# Side-chain swaps in a minibinder for the protease Prp

The target was Prp, the ribosomal processing cysteine protease from Bacillales.

Target sequence: MINVRITRVSAQGAIVGFAVKGHAEYARKGWDIVCAGVSTVTFGTVNSIEELTGVVLDTSIDDGFLSGTLVPVEDPEVSAKIQLLLESMVVMLGNIAESYGKYIKIQQVII

Starting minibinder: SGAIALIILAVKPILLFIVRMAKRKAKKYGSLEILKELKKFVKKAKKKLKKLAKLAKEGDSDEAVEEAADIWHDFLKDVNKFEKKVKKLQ

The predicted pose of the binder on its target:
């Protein structure tokens, strides 16, 4: 099971971090496709944030899955761009979870 | 070729992230050893991408998809090993 945790300041508030955790289920058909999809979305989003805004998230990799924490950003225009990209990531991960609910779960966490 | 192509598409953003992250850390810590390890990792990743590309041309037979999955798992293991090695070299 791939577990995605999205951390926000409030229920509909700014995203401050995400964590992707899971163990490989090599014997389960379709696991590698779902794993590849999640990795494309998460690594692709972090790469896009850096390319388009210059902001580098505080990241870690565990068992090939990406986690990231957003450091404070003072420029409100830059912050809004980052939030849009992170919300896009959440939408895309949600679409994967709708089709592959046996392999991936997404939860929201409020700080 | 659908399934193998998706695996290839996933390798590329991971590789880009690793290259950028490793170059930043090598500069921050003044470490030529991180750059040497990055070069080894990139060489392995390029070999895996070539193998995946050959499998993609053969189509999505069960045998080709299973071999691509093994290459994908080995790539993820290489990513984990590299991340841990960079942390030790910091």
């Amino acid at each position: 099971m791939i577990n995605v945790r999205i951390t926000r300041v409030s229920a509909q508030g700014a995203i401050v971090g995400f964590a992707v955790k899971g163990h490989a289920e090599y014997a389960r058909k379709g696991w590698d496709i779902v794993c590849a999809g999640v990795s494309t979305v998460t690594f692709g989003t972090v790469n896009s944030i850096e390319e388009l805004t210059g902001v580098v998230l505080d990241t870690s990799i565990d068992d090939g899955f990406l986690s990231g924490t957003l450091v404070p950003v003072e420029d409100p225009e830059v912050s809004a761009k980052i939030q849009l990209l992170l919300e896009s990531m959440v939408v895309m991960l949600g679409n994967i979870a709708e089709s592959y609910g046996k392999y991936i779960k997404i939860q929201q966490v409020i700080i | 070729s659908g399934a193998i192509a998706l695996i290839i598409l996933a390798v590329k953003p991971i590789l880009l992230f690793i290259v950028r992250m490793a170059k930043r850390k090598a500069k921050k810590y003044g470490s030529l050893e991180i750059l040497k390890e990055l070069k080894k990792f990139v060489k392995k990743a390029k070999k895996k991408l070539k193998k995946l590309a050959k499998l993609a041309k053969e189509g999505d037979s069960d045998e080709a998809v299973e071999e691509a999955a093994d290459i994908w798992h080995d790539f993820l293991k290489d990513v984990n090993k590299f991340e841990k090695k960079v942390k030790k070299l910091q």

However plausible they seem, all structures and binding effects described here were computed, not measured.

## 1. I14M/D62E/E83A

The binder's I14, in helix 1, rested against target S39 and F43. In its helix 3, D62 had no lasting partner and E83 lay against target I61.

The triple mutant was predicted to bind more tightly and became the parent sequence. M14 and A83 kept the same neighbours, E62 formed a salt bridge with target K29, and binder L76 reached target W31. The added charge pair may have helped, but the swaps were not separated.

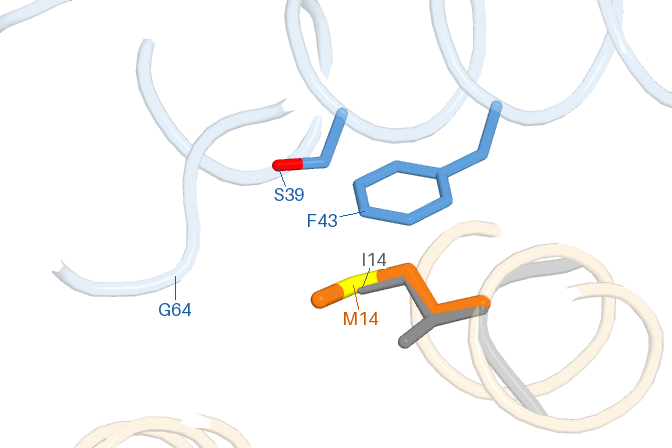
I14M beside target S39, F43 and G64, with the old side chain gray, the new one orange and target residues blue. The close-ups each come from a single predicted structure, whose polar contacts are dashed; a bond that most other predictions lack is treated as absent in the text.

## 2. R20F

R20, in the binder's first helix, formed a salt bridge with target E51.

Phenylalanine here was predicted to be deleterious, and the parent sequence was retained. F20 found no stable partner, and binder L16 lost contact with target N47. An uncharged ring probably offered little to this acidic patch.

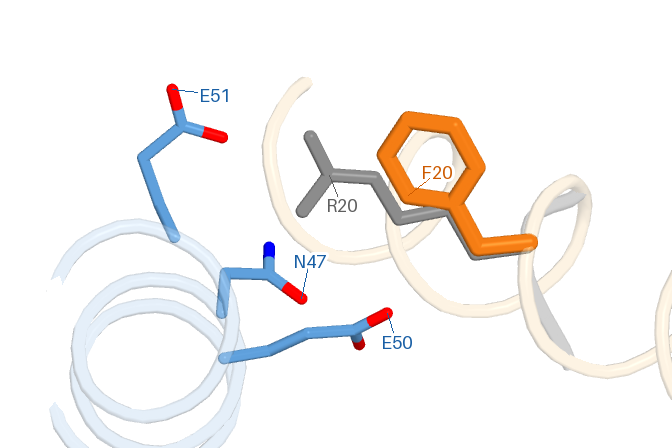
R20F with target N47, E50 and E51.

## 3. M14H

The parent's M14 lay against target S39 and F43.

The mutant was predicted to bind much more weakly and was discarded. H14 kept both contacts and added a hydrogen bond to the backbone of target G64, although binder L76 left target W31. Burying a polar ring beside F43 may have cost more than the bond repaid.

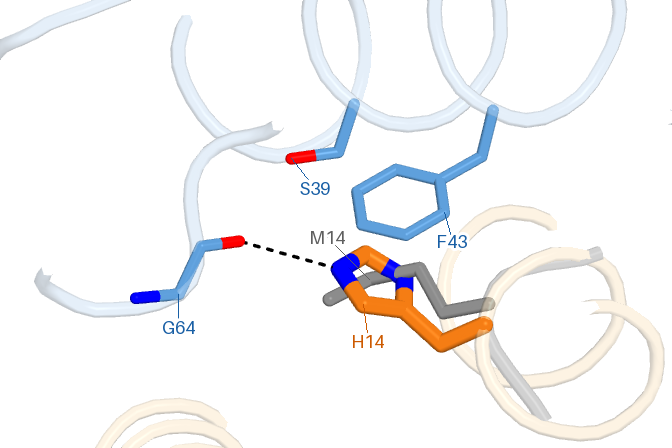
M14H with target S39, F43 and G64.

## 4. F17W

Binder F17 projected from helix 1 into a largely hydrophobic site, between the target's helical F43 and V46 and its strand residues T59, I61 and L66.

Tryptophan was predicted to be deleterious, so phenylalanine stayed. W17 hydrogen-bonded to target T59 and reached S60 but lost V46. Binder P13 gained target F43, while the binder's A3 and A83 parted from target I33 and I61. The larger ring apparently fitted only by shifting the binder.

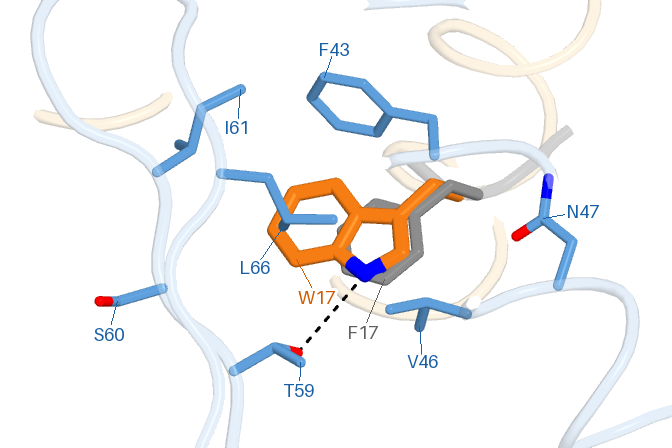
F17W among target F43, V46, T59, S60, I61 and L66.

## 5. A10D/M14W/F17L

These swaps ran along one face of binder helix 1, where A10 touched target A36, M14 met S39 and F43, and F17 occupied the hydrophobic site.

The combination was predicted to be strongly deleterious and was dropped. No reliable bound arrangement emerged, so new contacts could not be assigned. A buried charge, crowding at position 14 or a smaller residue at 17 could each have contributed.

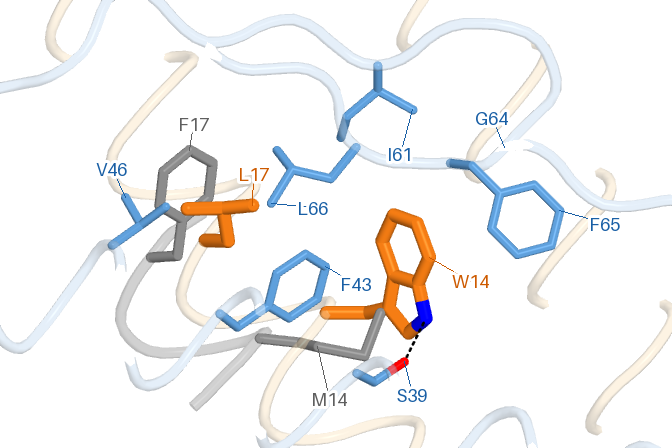
F17L and M14W near target S39, F43, V46, I61 and L66.

## 6. A69H/H73M/V79Y

In binder helix 3, A69, H73 and V79 lay against target D32, Y26 and I61, respectively.

Weaker binding was predicted, and the parent sequence stood. H69 hydrogen-bonded to target D32, M73 added W31, and Y79 added F43 and F65, including a bond to the F65 backbone. However, binder N80 lost its packing and backbone hydrogen bond with target D63. The bulkier set may have displaced the helix, though no single swap could be blamed.

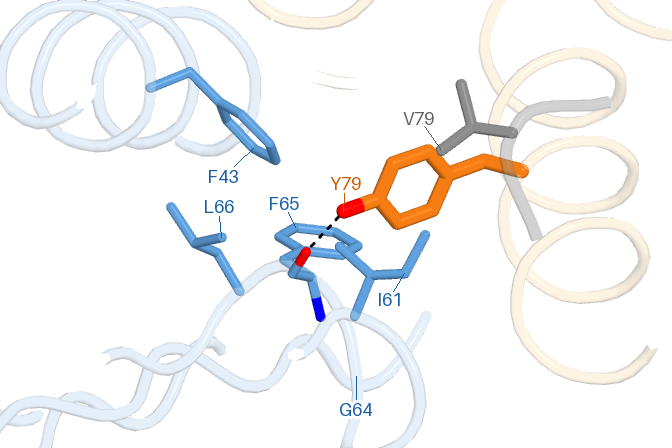
V79Y with target F43, I61, G64, F65 and L66.

## 7. A69L

The small binder residue A69 touched target D32.

Leucine was predicted to be neutral and was not adopted. L69 still met D32. Binder L6 took over from A3 against target I33, and binder L76 lost target W31. Position 69 seemed to have spare room, but extra hydrocarbon beside an aspartate brought no evident benefit.

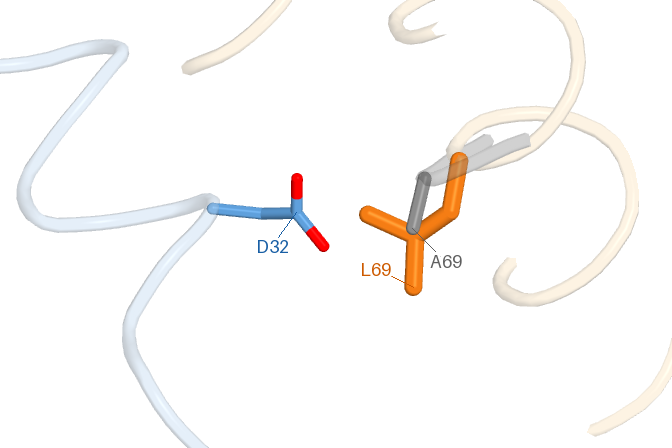
A69L beside target D32.

## 8. A10G

The methyl group of binder A10 sat against A36 in a target helix.

Removing it was predicted to weaken binding greatly, and alanine was kept. The backbones of binder G10 and L9 hydrogen-bonded to target S39 and T40, but packing was lost at binder M14, L76 and A83. Glycine probably left a gap between the helices, and its flexibility may also have destabilised helix 1.

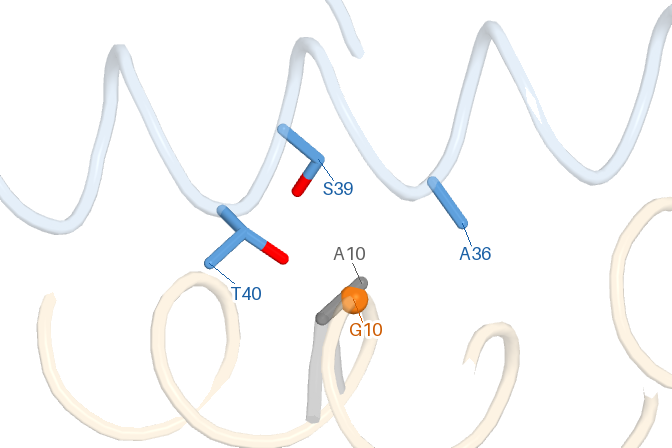
A10G with target A36, S39 and T40.

## 9. R24T

Further along binder helix 1, R24 paired with target E50 and leaned on V56.

This mutant was predicted to bind more weakly and was set aside. T24 made no persistent contact with the target. Threonine presumably lacked both the charge to attract E50 and the length to reach V56.

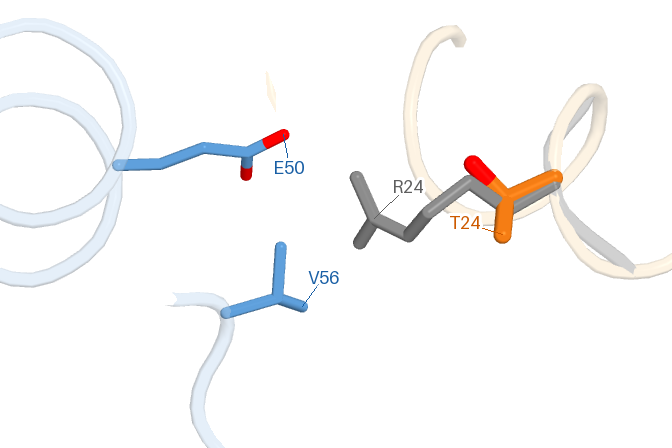
R24T with target E50 and V56.

## 10. F17Q

The ring of binder F17 contacted target F43, V46, T59, I61 and L66.

Glutamine was predicted to be strongly deleterious, leaving the parent sequence unchanged. Q17 kept only F43 and hydrogen-bonded to target E50. New contacts from binder I18, R20 and M21 did not compensate. The polar amide seemed to turn away, leaving the hydrophobic site poorly filled.

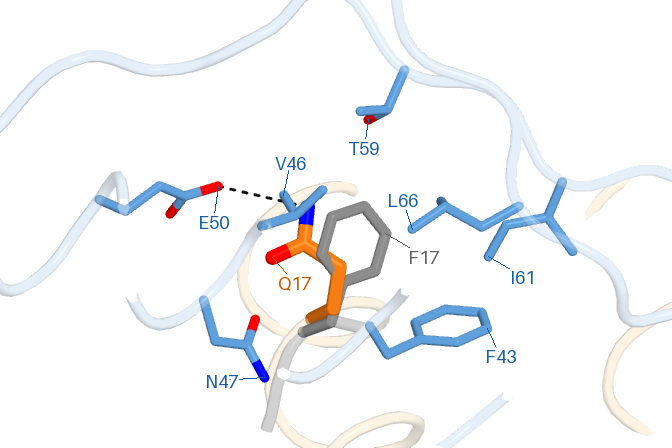
F17Q among target F43, V46, E50, T59, I61 and L66.

## 11. H73W

From binder helix 3, H73 rested on the target's loop residue Y26.

The swap was predicted to be deleterious and was not carried forward. W73 lay against target W31 instead, and binder L76 lost its own contact there. The large indole may simply have displaced a neighbour while abandoning Y26.

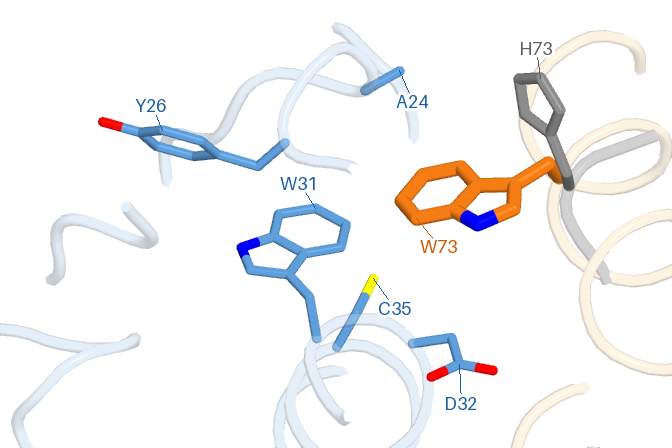
H73W near target Y26, W31, D32 and C35.

## 12. L6K/A10R/F17I

In binder helix 1, L6 only grazed target I33 and A36, A10 sat against A36, and F17 filled the site beside F43.

Much weaker binding was predicted, and all three swaps were discarded. The complex could not be modelled with confidence. Arginine may have been too large for the space at position 10, but the added lysine and the missing aromatic ring were also possible causes.

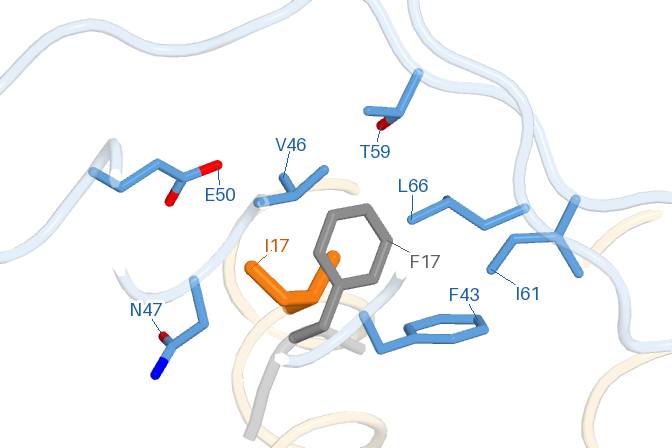
F17I among target F43, V46, T59, I61 and L66.

## 13. R20K/R24K/E62K

The binder's R20, R24 and E62 formed salt bridges with target E51, E50 and K29, respectively. R24 also touched V56.

The lysine mutant was predicted to bind more weakly than the parent sequence, which was kept. K20 and K24 preserved their bridges, but the V56 contact disappeared and K62 had no regular partner. Charge reversal near K29, poorer packing by lysine, or both might explain the decline.

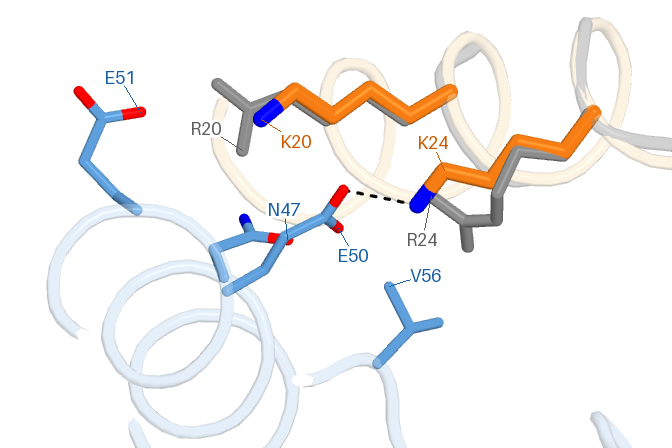
R20K and R24K with target N47, E50, E51 and V56.

## 14. P13Q

P13 lay within binder helix 1 and hydrogen-bonded to target N47 through its backbone.

Glutamine was predicted to be beneficial, and this mutant became the parent sequence. Q13 kept the backbone bond, added a side-chain bond to N47 and lay against target G44. Binder L6 settled onto target A36 and G37, and L9 onto T40, although binder M14, L76 and A83 lost some packing. The amide probably suited N47, and removing proline may have let the helix lie closer.

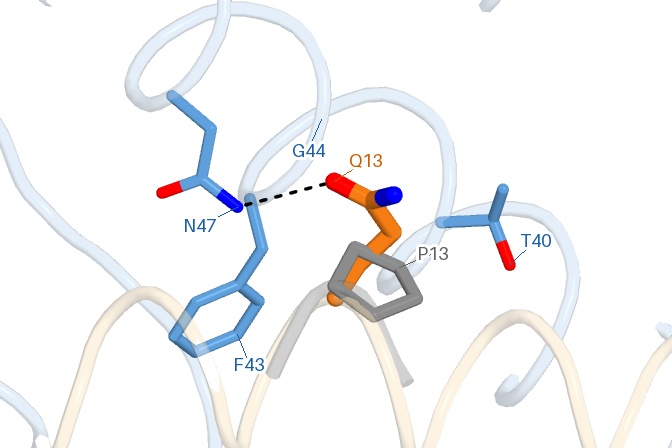
P13Q with target T40, F43, G44 and N47.

## 15. A83E

Binder A83, in helix 3, now made only glancing contact with target I61.

Restoring the original glutamate was predicted to be neutral, and alanine remained. E83 was equally peripheral, while binder M14 regained target S39. This suggested that E83A had contributed little to the first mutant's gain, although the surrounding sequence now differed.

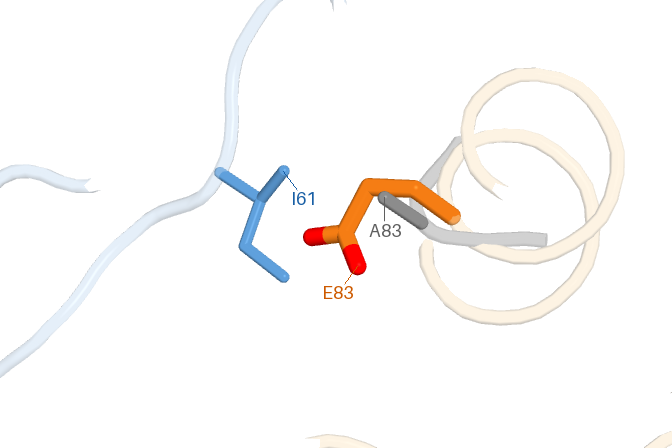
A83E beside target I61.

## 16. L6V/F17L/R24T

Binder L6 covered target A36 and G37, F17 occupied the hydrophobic site, and R24 engaged E50 and V56.

Together the swaps were predicted to be deleterious, and none was kept. V6 shifted to target I33 and A36. L17 retained F43, V46 and L66 but missed T59 and I61. T24 had no consistent partner, and binder R20 moved from target E51 to E50. R24T had already been unfavourable alone, so the cost of the other swaps remained uncertain.

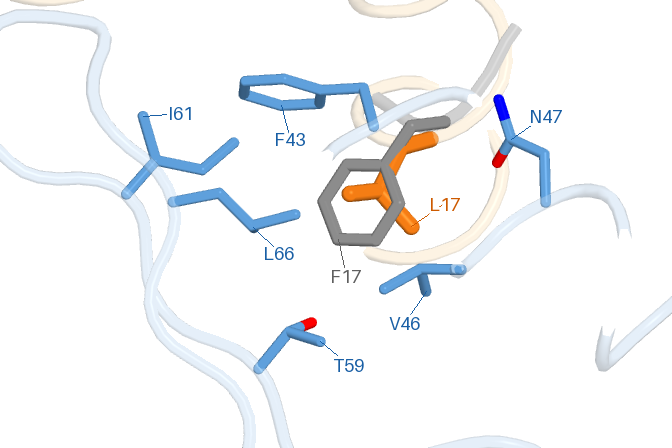
F17L among target F43, V46, T59, I61 and L66.

## What Prp wants from a binder

The best design was mutant 14, carrying P13Q/I14M/D62E/E83A. It had a confidently modelled interface and was predicted to bind more tightly than the starting minibinder.

Final sequence: SGAIALIILAVKQMLLFIVRMAKRKAKKYGSLEILKELKKFVKKAKKKLKKLAKLAKEGDSEEAVEEAADIWHDFLKDVNKFAKKVKKLQ

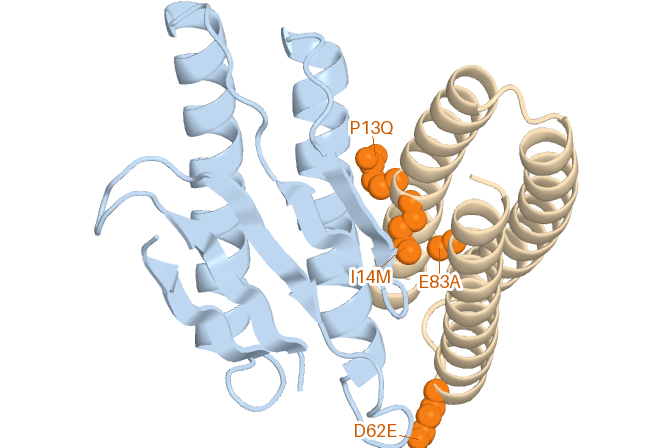
The final complex, with the target pale blue, the binder pale orange and side chains that differ from the start as orange spheres.

The predictions favoured a closely fitted face on binder helix 1: alanine at 10 against target A36, glutamine at 13 beside N47, a nonpolar chain such as methionine at 14 against F43, and phenylalanine at 17 between the target's helix and strands. They also favoured long, positive side chains, here arginines, at 20 and 24 facing target E51 and E50.

In binder helix 3, histidine at 73 was preferred to tryptophan beside target Y26, while positions 69 and 83 tolerated the single swaps tried. The binder's W72, against target D32, C35 and A36, and its N80, bonded to the backbone of target D63 and G64, also carried the interface but were never varied.

The swaps to avoid, on these predictions, were glycine at 10, polar replacements at 14 or 17, a larger ring at 17 or 73, and loss of charge at 20 or 24. A new hydrogen bond did not make up for a poorer fit at the hydrophobic centre.